The starting design was a 126-residue nanobody set against a transcriptional regulator from Stenotrophomonas, with all its CDRs on a largely helical surface. Structures and binding outcomes alike were computed, and none has been measured.

Target sequence: MPSQLAQPSTRQRFGNRLQVARKAMGLTQQQLGTRIGLEIDVAATRINRYERGVHDPDSETAQRLAKELGLPLAYLYSDNDILAEAILTFAKLPLESQEEALSLLKSLVNRQPGDKSPE

Starting nanobody: DVQLVESGGGLVQAGGSLRVSCAASGRTSSILFMGWFRQAPGKEREFVAAIAMLGDYTYYADSVKGRFTISRDSAKNTVYLQMNSLKPEDTAVYYCAALRIGSGGTYDYRGSYSYWGQGTQVTVSS

Computed backbone of the complex, before any changes:
Amino acid sequence: MPSQLAQPSTRQRFGNRLQVARKAMGLTQQQLGTRIGLEIDVAATRINRYERGVHDPDSETAQRLAKELGLPLAYLYSDNDILAEAILTFAKLPLESQEEALSLLKSLVNRQPGDKSPE
Amino acid sequence: DVQLVESGGGLVQAGGSLRVSCAASGRTSSILFMGWFRQAPGKEREFVAAIAMLGDYTYYADSVKGRFTISRDSAKNTVYLQMNSLKPEDTAVYYCAALRIGSGGTYDYRGSYSYWGQGTQVTVSS
Repeated sequence: MPSQLAQPSTRQRFGNRLQVARKAMGLTQQQLGTRIGLEIDVAATRINRYERGVHDPDSETAQRLAKELGLPLAYLYSDNDILAEAILTFAKLPLESQEEALSLLKSLVNRQPGDKSPE
Repeated sequence: DVQLVESGGGLVQAGGSLRVSCAASGRTSSILFMGWFRQAPGKEREFVAAIAMLGDYTYYADSVKGRFTISRDSAKNTVYLQMNSLKPEDTAVYYCAALRIGSGGTYDYRGSYSYWGQGTQVTVSS
């Protein structure tokens, strides 16, 4: 089985980020599960399966997980760490600064080498 | 590369209050969480409190709930731990920790935090 590292699935990436965040907040799997409304007798098992990437939460459960951990939902699903950082950093900004940041990003797209065209 | 510097530790009598601070510098925009841990002599380092850098969600160890408050000043990249009603068993070195994006967690009980300060001593006398 070659490479593995080449290919964290969306489930695995979500699960890794979920686990990292849960541990950073000092929560057990059971505590996180009960905080998002799972029954106490299945909470730890369900969170464990999400973190291991063997089961997907539905979209409402994923939203509750993100909210409970203080994260943008898009962060948990983002494709790579640069994008994840961009999502988090943007989410921290007040609206006026978000508009300014977006304008700057658009100008960078227009300055790509080889795509530069006077008009 | 995040650098964390704690300050504000000291000697205080039981029942008193103390506030410790942690200033973060370097690549701070990617920090997801900051937290406080403590280690008493002869004991394992234990979780005290954490705050999410987006939305200011907080979580506390049971031993400090109701007595300690974690907060932050986003303009200064500084996190505070206000410690009230201090007890001799709160005596420890208090460490600030940070988790940034891309830091891999392990299944290790010590969790996901990648950056640590050098600690500040808090001593509560009876």

Numbering is sequential along each chain, with no antibody scheme. Binder F33, F47, A50 and Y59 gathered around target M25, near the end of a helix, and binder Y113 held neighbouring target A24. Binder L32, L54 and I101 shared target L88, while the backbones of binder S29 and I31 hydrogen-bonded to target K92. Each variant below changed the binder and was compared with the parent, the best design at that point.

The first variant was I31V/L54Q/Y113L. I31 had bonded to target K92, L54 had rested on target P72, L88, A91 and K92, and Y113 had hydrogen-bonded to the target A24 backbone. It was a much poorer predicted binder, with no reliable pose. A polar amide in a nonpolar patch and the missing tyrosine hydroxyl were both plausible causes.

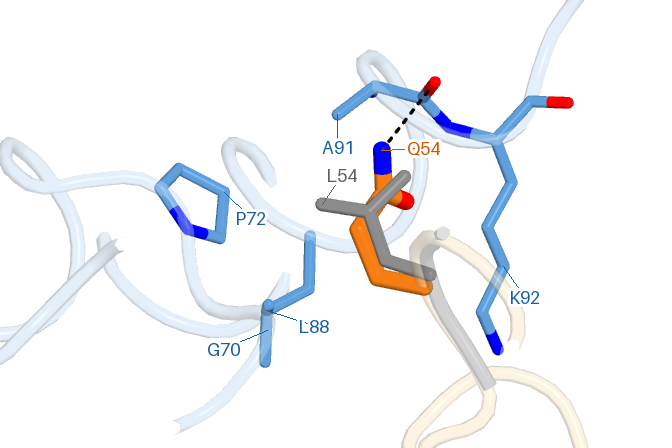
L54Q near target P72, L88, A91 and K92, with the old side chain gray, the new one orange and target residues blue. Dashes in these pictures mark polar contacts in a single prediction; a bond that most other predictions lack is treated as absent in the text.

L54F/L99Y/T106I altered the same leucine, along with L99, which touched target V20, and T106, which had no lasting contact. The modelled interaction got weaker and the placement became uncertain. The aromatic rings may have been too bulky where leucines had fitted.

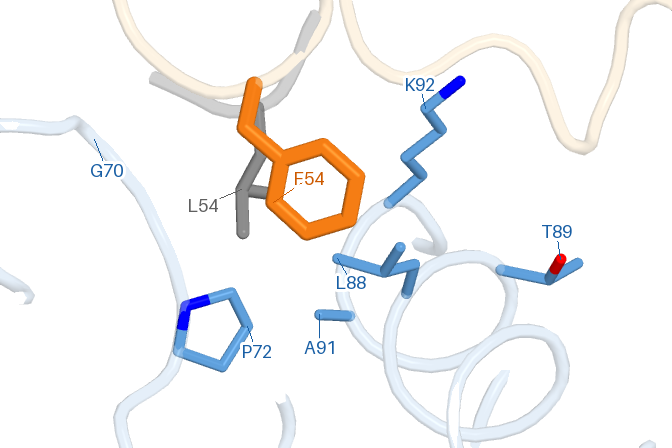
L54F beside target P72, L88, A91 and K92.

In S29G/I101F, the serine had bonded to target K92 through its backbone, and the isoleucine had lain across target Y75, D81, A84, E85 and L88. Predicted binding was essentially unchanged, and the parent stayed. G29 kept the bond, which needs no side chain, and F101 covered the same patch, although binder L54 lost target L88.

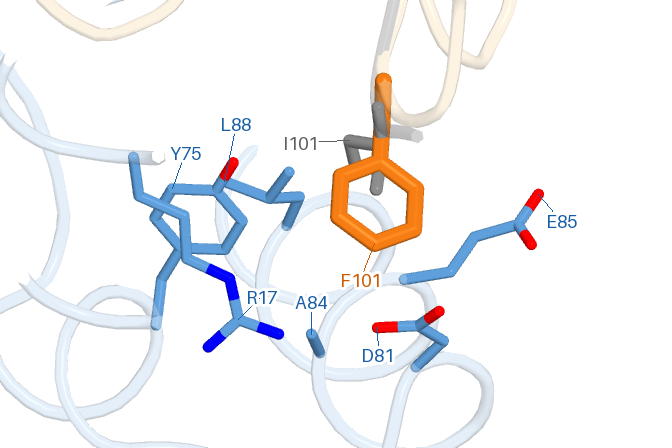
I101F among target Y75, D81, A84, E85 and L88.

S103I replaced a CDR3 serine that made no consistent contact with the target. The substitution was expected neither to help nor to hurt, and was not kept. Isoleucine found no partner either, so its added nonpolar surface apparently went unused.

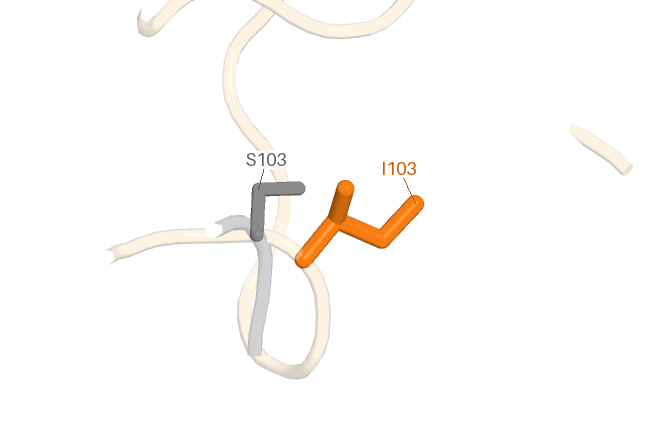
S103I, with no target residue close enough to draw.

Nearby, G105L changed a glycine that also lacked a regular partner. This was expected to hurt badly, and no dependable pose emerged. Lost contacts could not explain it; the loop may have needed glycine's flexibility, or had no room for leucine.

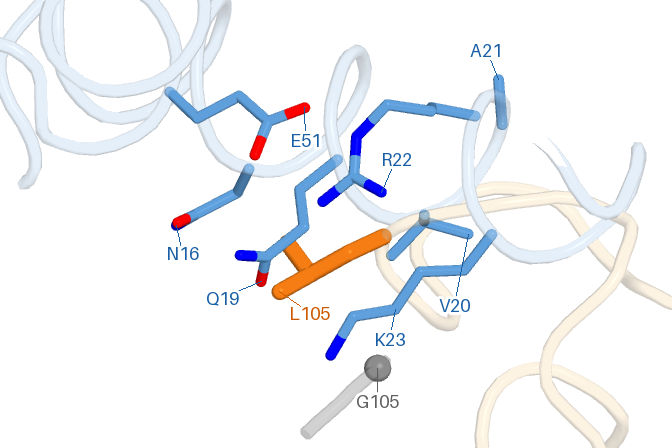
G105L laid onto the parent's pose, near target Q19, V20 and K23.

Next came L32I/I101R/D108S. L32 had leaned on target Y75 and L88, I101 had covered the adjoining patch, and D108 had only grazed target K23. The modelled interaction became far weaker, without a settled pose. Arginine might seem suited to target D81 and E85, but its charge may have sat badly against the nonpolar A84 and L88. The other substitutions could also have contributed.

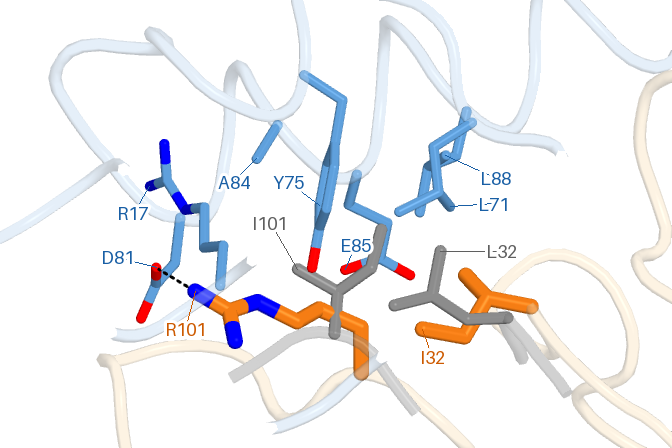
I101R and L32I near target Y75, D81, E85 and L88.

L99F enlarged the leucine lying against target V20. The result was a poorer predicted binder. F99 kept V20 and reached target A24, but binder I101 lost target L88, suggesting that the ring gained its contact by displacing another part of CDR3.

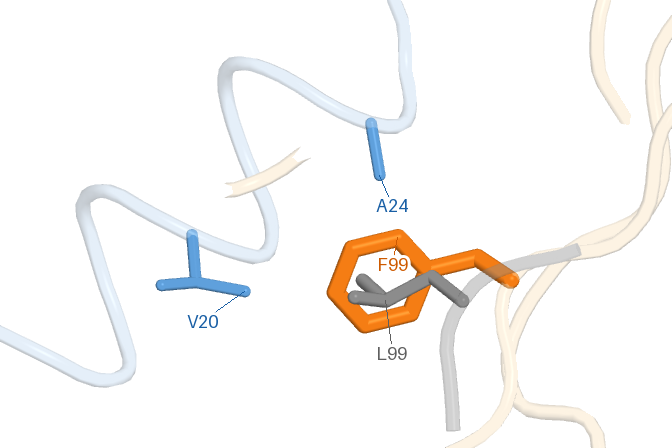
L99F beside target V20 and A24.

I31V/F33Y/G111P involved I31, bonded to target K92, F33, nestled among target A21, A24, M25 and L71, and G111, which brushed target K23. Predicted binding fell sharply, and the complex could not be placed with confidence. Burying a hydroxyl in a nonpolar pocket could have been costly, as could stiffening CDR3 with proline.

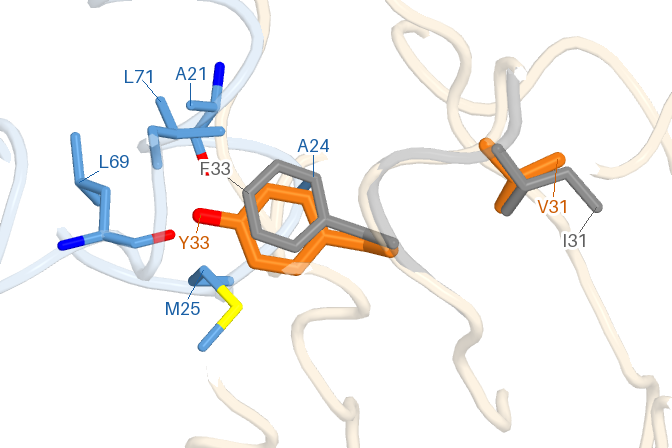
F33Y and I31V laid onto the parent's pose, near target A21, A24, M25 and L71.

Y59D/L99V/Y107G shortened several side chains. Y59 had spanned target M25, G26, L27 and R35 and hydrogen-bonded to Q31; L99 had met target V20; Y107 had touched target Q19 and bonded through its backbone to K23. The variant was a far poorer predicted binder, lacking a trustworthy pose. Perhaps too much packing went at once for an aspartate near target R35 to compensate.

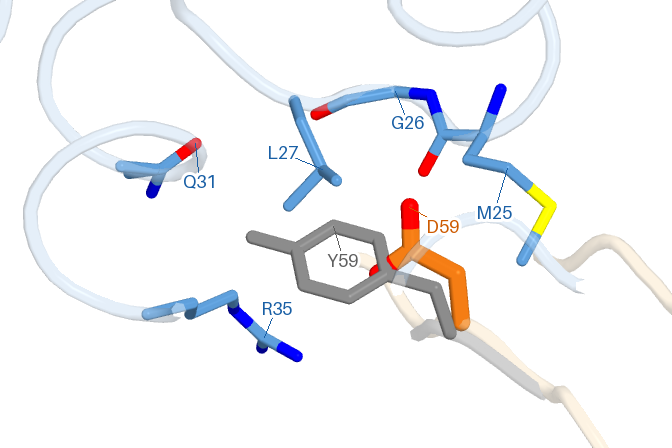
Y59D laid onto the parent's pose, near target M25, L27, Q31 and R35.

Y113F removed only the hydroxyl from the tyrosine that lay on target A24 and bonded to its backbone. The modelled interaction weakened, leaving the pose in doubt. Because the ring remained, the hydrogen bond itself probably mattered, as would be natural near a helix end, where backbone carbonyls are available.

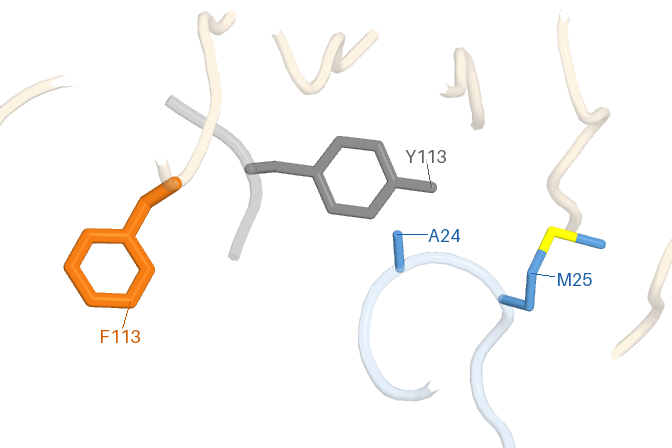
Y113F laid onto the parent's pose, beside target A24 and M25.

L54F/Y59K/G104D changed the leucine between target P72 and K92, the tyrosine spanning target M25 to R35, and a glycine just reaching target V20. The combination was expected to hurt. F54 retained only target L88 and K92, D104 had no stable contact, and K59 kept target M25 but approached R35, where repulsion was likely. CDR1 also rearranged, with binder S29 and I31 releasing target K92 and binder R27 and S29 engaging target E85.

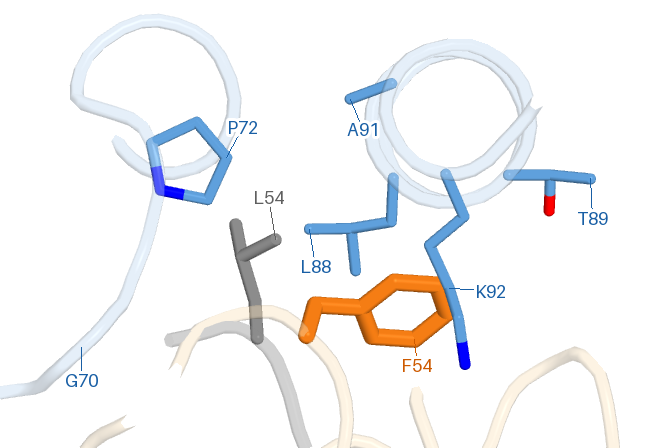
L54F with target P72, L88, A91 and K92.

A52N replaced a CDR2 alanine that scarcely reached target M25, L69 and G70. It gave a better predicted binder and became the parent. N52 packed against M25 and G70 and hydrogen-bonded to the backbones of L69 and G70, where a target helix opens into a loop. Binder Y59 also gained a bond to the target E68 backbone. These bonds apparently outweighed lost packing on target G26, P72 and E85.

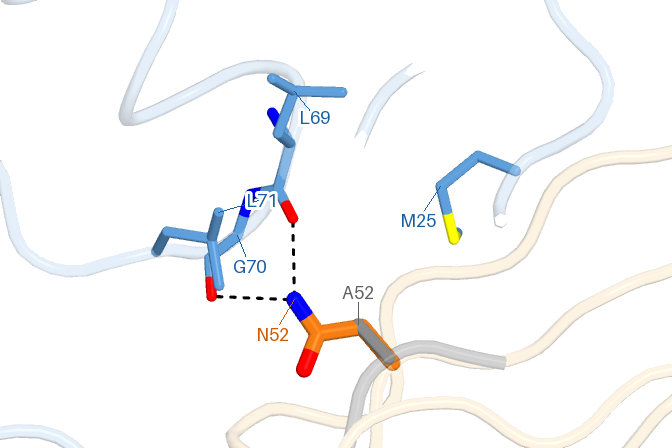
A52N beside target M25, L69, G70 and L71.

On this parent, S29F changed the serine whose backbone bonded to target K92. The modelled interaction got weaker. F29 kept that bond, while binder L54 and I101 regained target P72 and Y75 respectively, so the contacts did not explain the decline.

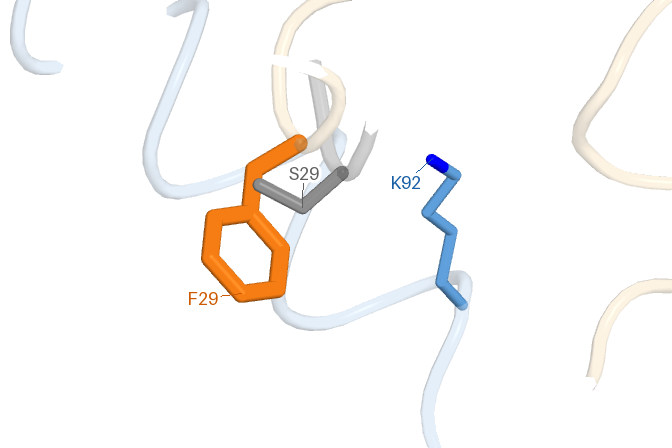
S29F next to target K92.

S29N/Y57Q/Y113N revisited that serine, together with the tyrosines resting on target G70 and A24, respectively. This was expected to hurt considerably. N29 preserved the K92 bond and Q57 bonded to the backbones of target K67 and G70, but N113 lost steady contact. Given Y113F, losing the hold on A24 was the likeliest cause, though it was not isolated here.

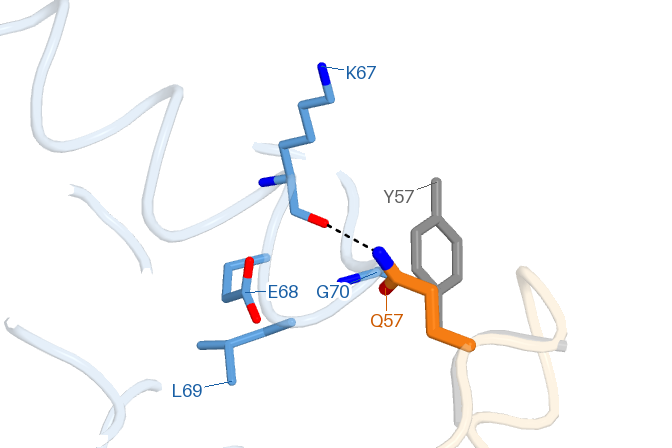
Y57Q near target K67, E68, L69 and G70.

In I101K/S114A, the isoleucine had been packed against target E85 and L88, and the serine had no persistent contact. The outcome was a much poorer predicted binder with an unresolved pose. As with arginine earlier, a charge at 101 may have spoiled nonpolar packing despite the acidic neighbours.

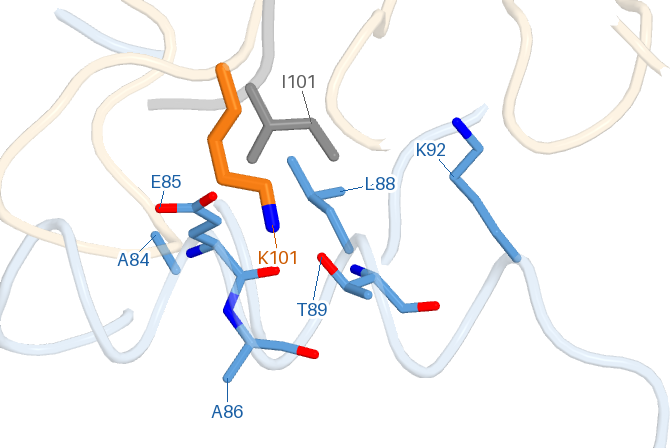
I101K laid onto the parent's pose, near target A84, E85 and L88.

D56G/Y59N/S114A combined changes at D56 and S114, neither in regular contact, with one at Y59, which lay on target M25, L27 and R35 and bonded to the E68 backbone. The modelled interaction grew stronger, and all three were carried forward. N59 still packed on M25 and L27 and now hydrogen-bonded to R35 and the M25 backbone, while binder N52 lost M25. A neutral amide able to both donate and accept bonds plausibly suited this site, though removing D56 might also have helped.

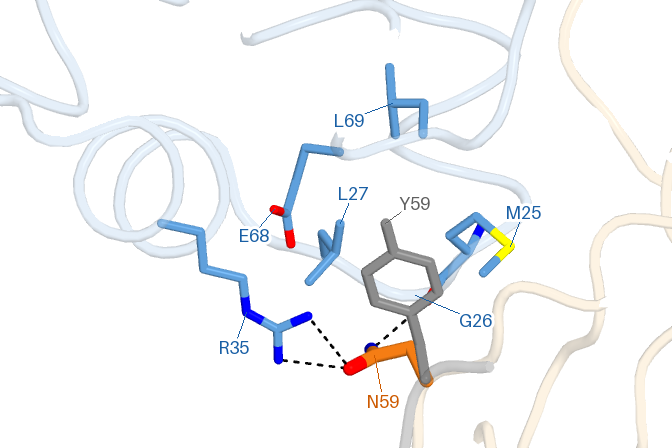
Y59N among target M25, G26, L27, R35 and E68.

A50M lengthened the alanine that sat against target M25. Predicted binding dropped steeply. M50 still touched M25, but binder F47 and N59 no longer packed on it, and binder N52 lost its packing on target G70. The longer side chain probably propped the surfaces apart.

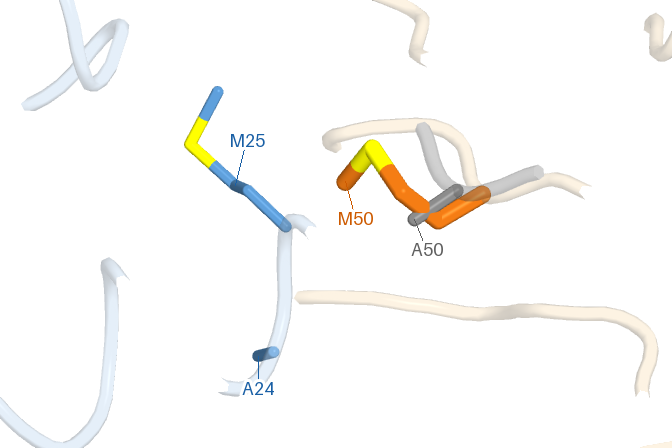
A50M beside target A24 and M25.

Y57K/S103K replaced a tyrosine that by then lay on target M25 and E68, hydrogen-bonding to the latter's side chain and backbone, and a serine without a partner. The pair was expected to help and was kept. K57 formed a salt bridge with E68, a plausible source of the gain, while K103 made no lasting contact. Binder Y107 also picked up target E85, as binder S29 and L32 released target K92 and L88 respectively, so credit could not be assigned cleanly.

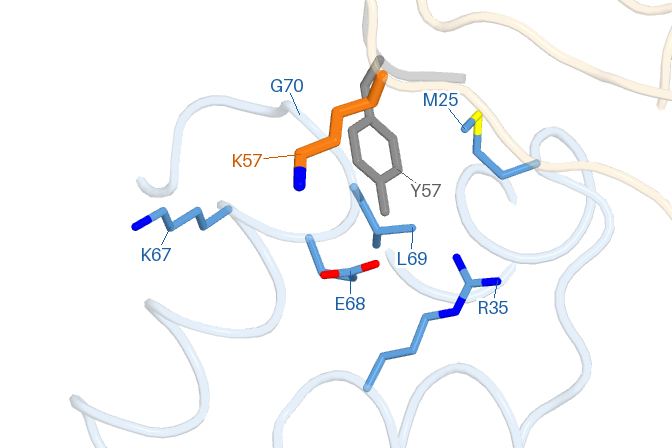
Y57K near target M25, R35, K67 and E68.

The best design overall carried A52N/D56G/Y57K/Y59N/S103K/S114A. It was a far better predicted binder than the start, with a confidently modelled interface, although binder K65 sat near the like charge of target R35.

Final nanobody: DVQLVESGGGLVQAGGSLRVSCAASGRTSSILFMGWFRQAPGKEREFVAAINMLGGKTNYADSVKGRFTISRDSAKNTVYLQMNSLKPEDTAVYYCAALRIGKGGTYDYRGSYAYWGQGTQVTVSS

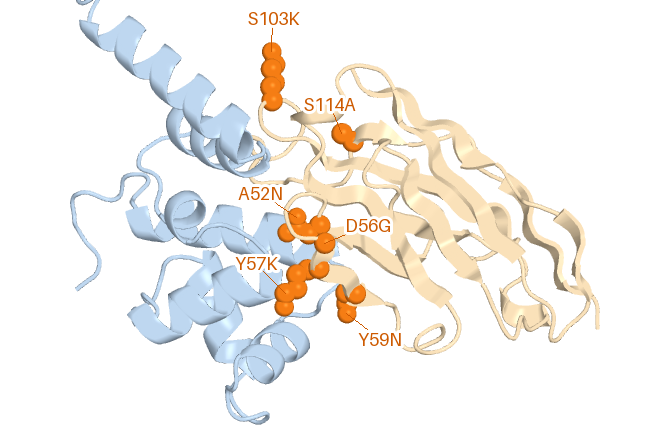
The final complex, with the target pale blue, the binder pale orange and side chains that differ from the start as orange spheres.

The predictions favored a snug nonpolar setting for target M25, made by binder F33, F47 and a small A50, with Y113 and its hydroxyl holding target A24. Around this they favored short amides at binder 52 and 59, bonding to the target backbone at L69/G70 and M25/G26, and lysine at 57 opposite target E68. Only the gain at 52 was shown in isolation. Toward target L88 and K92, they favored leucine at binder 54, a nonpolar residue at 101 and the backbone bond from I31.

The predictions argued against added bulk at binder 29, 50, 99 and 105, and against removing the Y113 hydroxyl. Less certainly, since other substitutions came with them, they disfavored positive charge at 101 and either charge at 59. Where this target exposed its backbone, the modelled gains came with well-placed hydrogen bonds, and simply enlarging a nonpolar side chain brought none.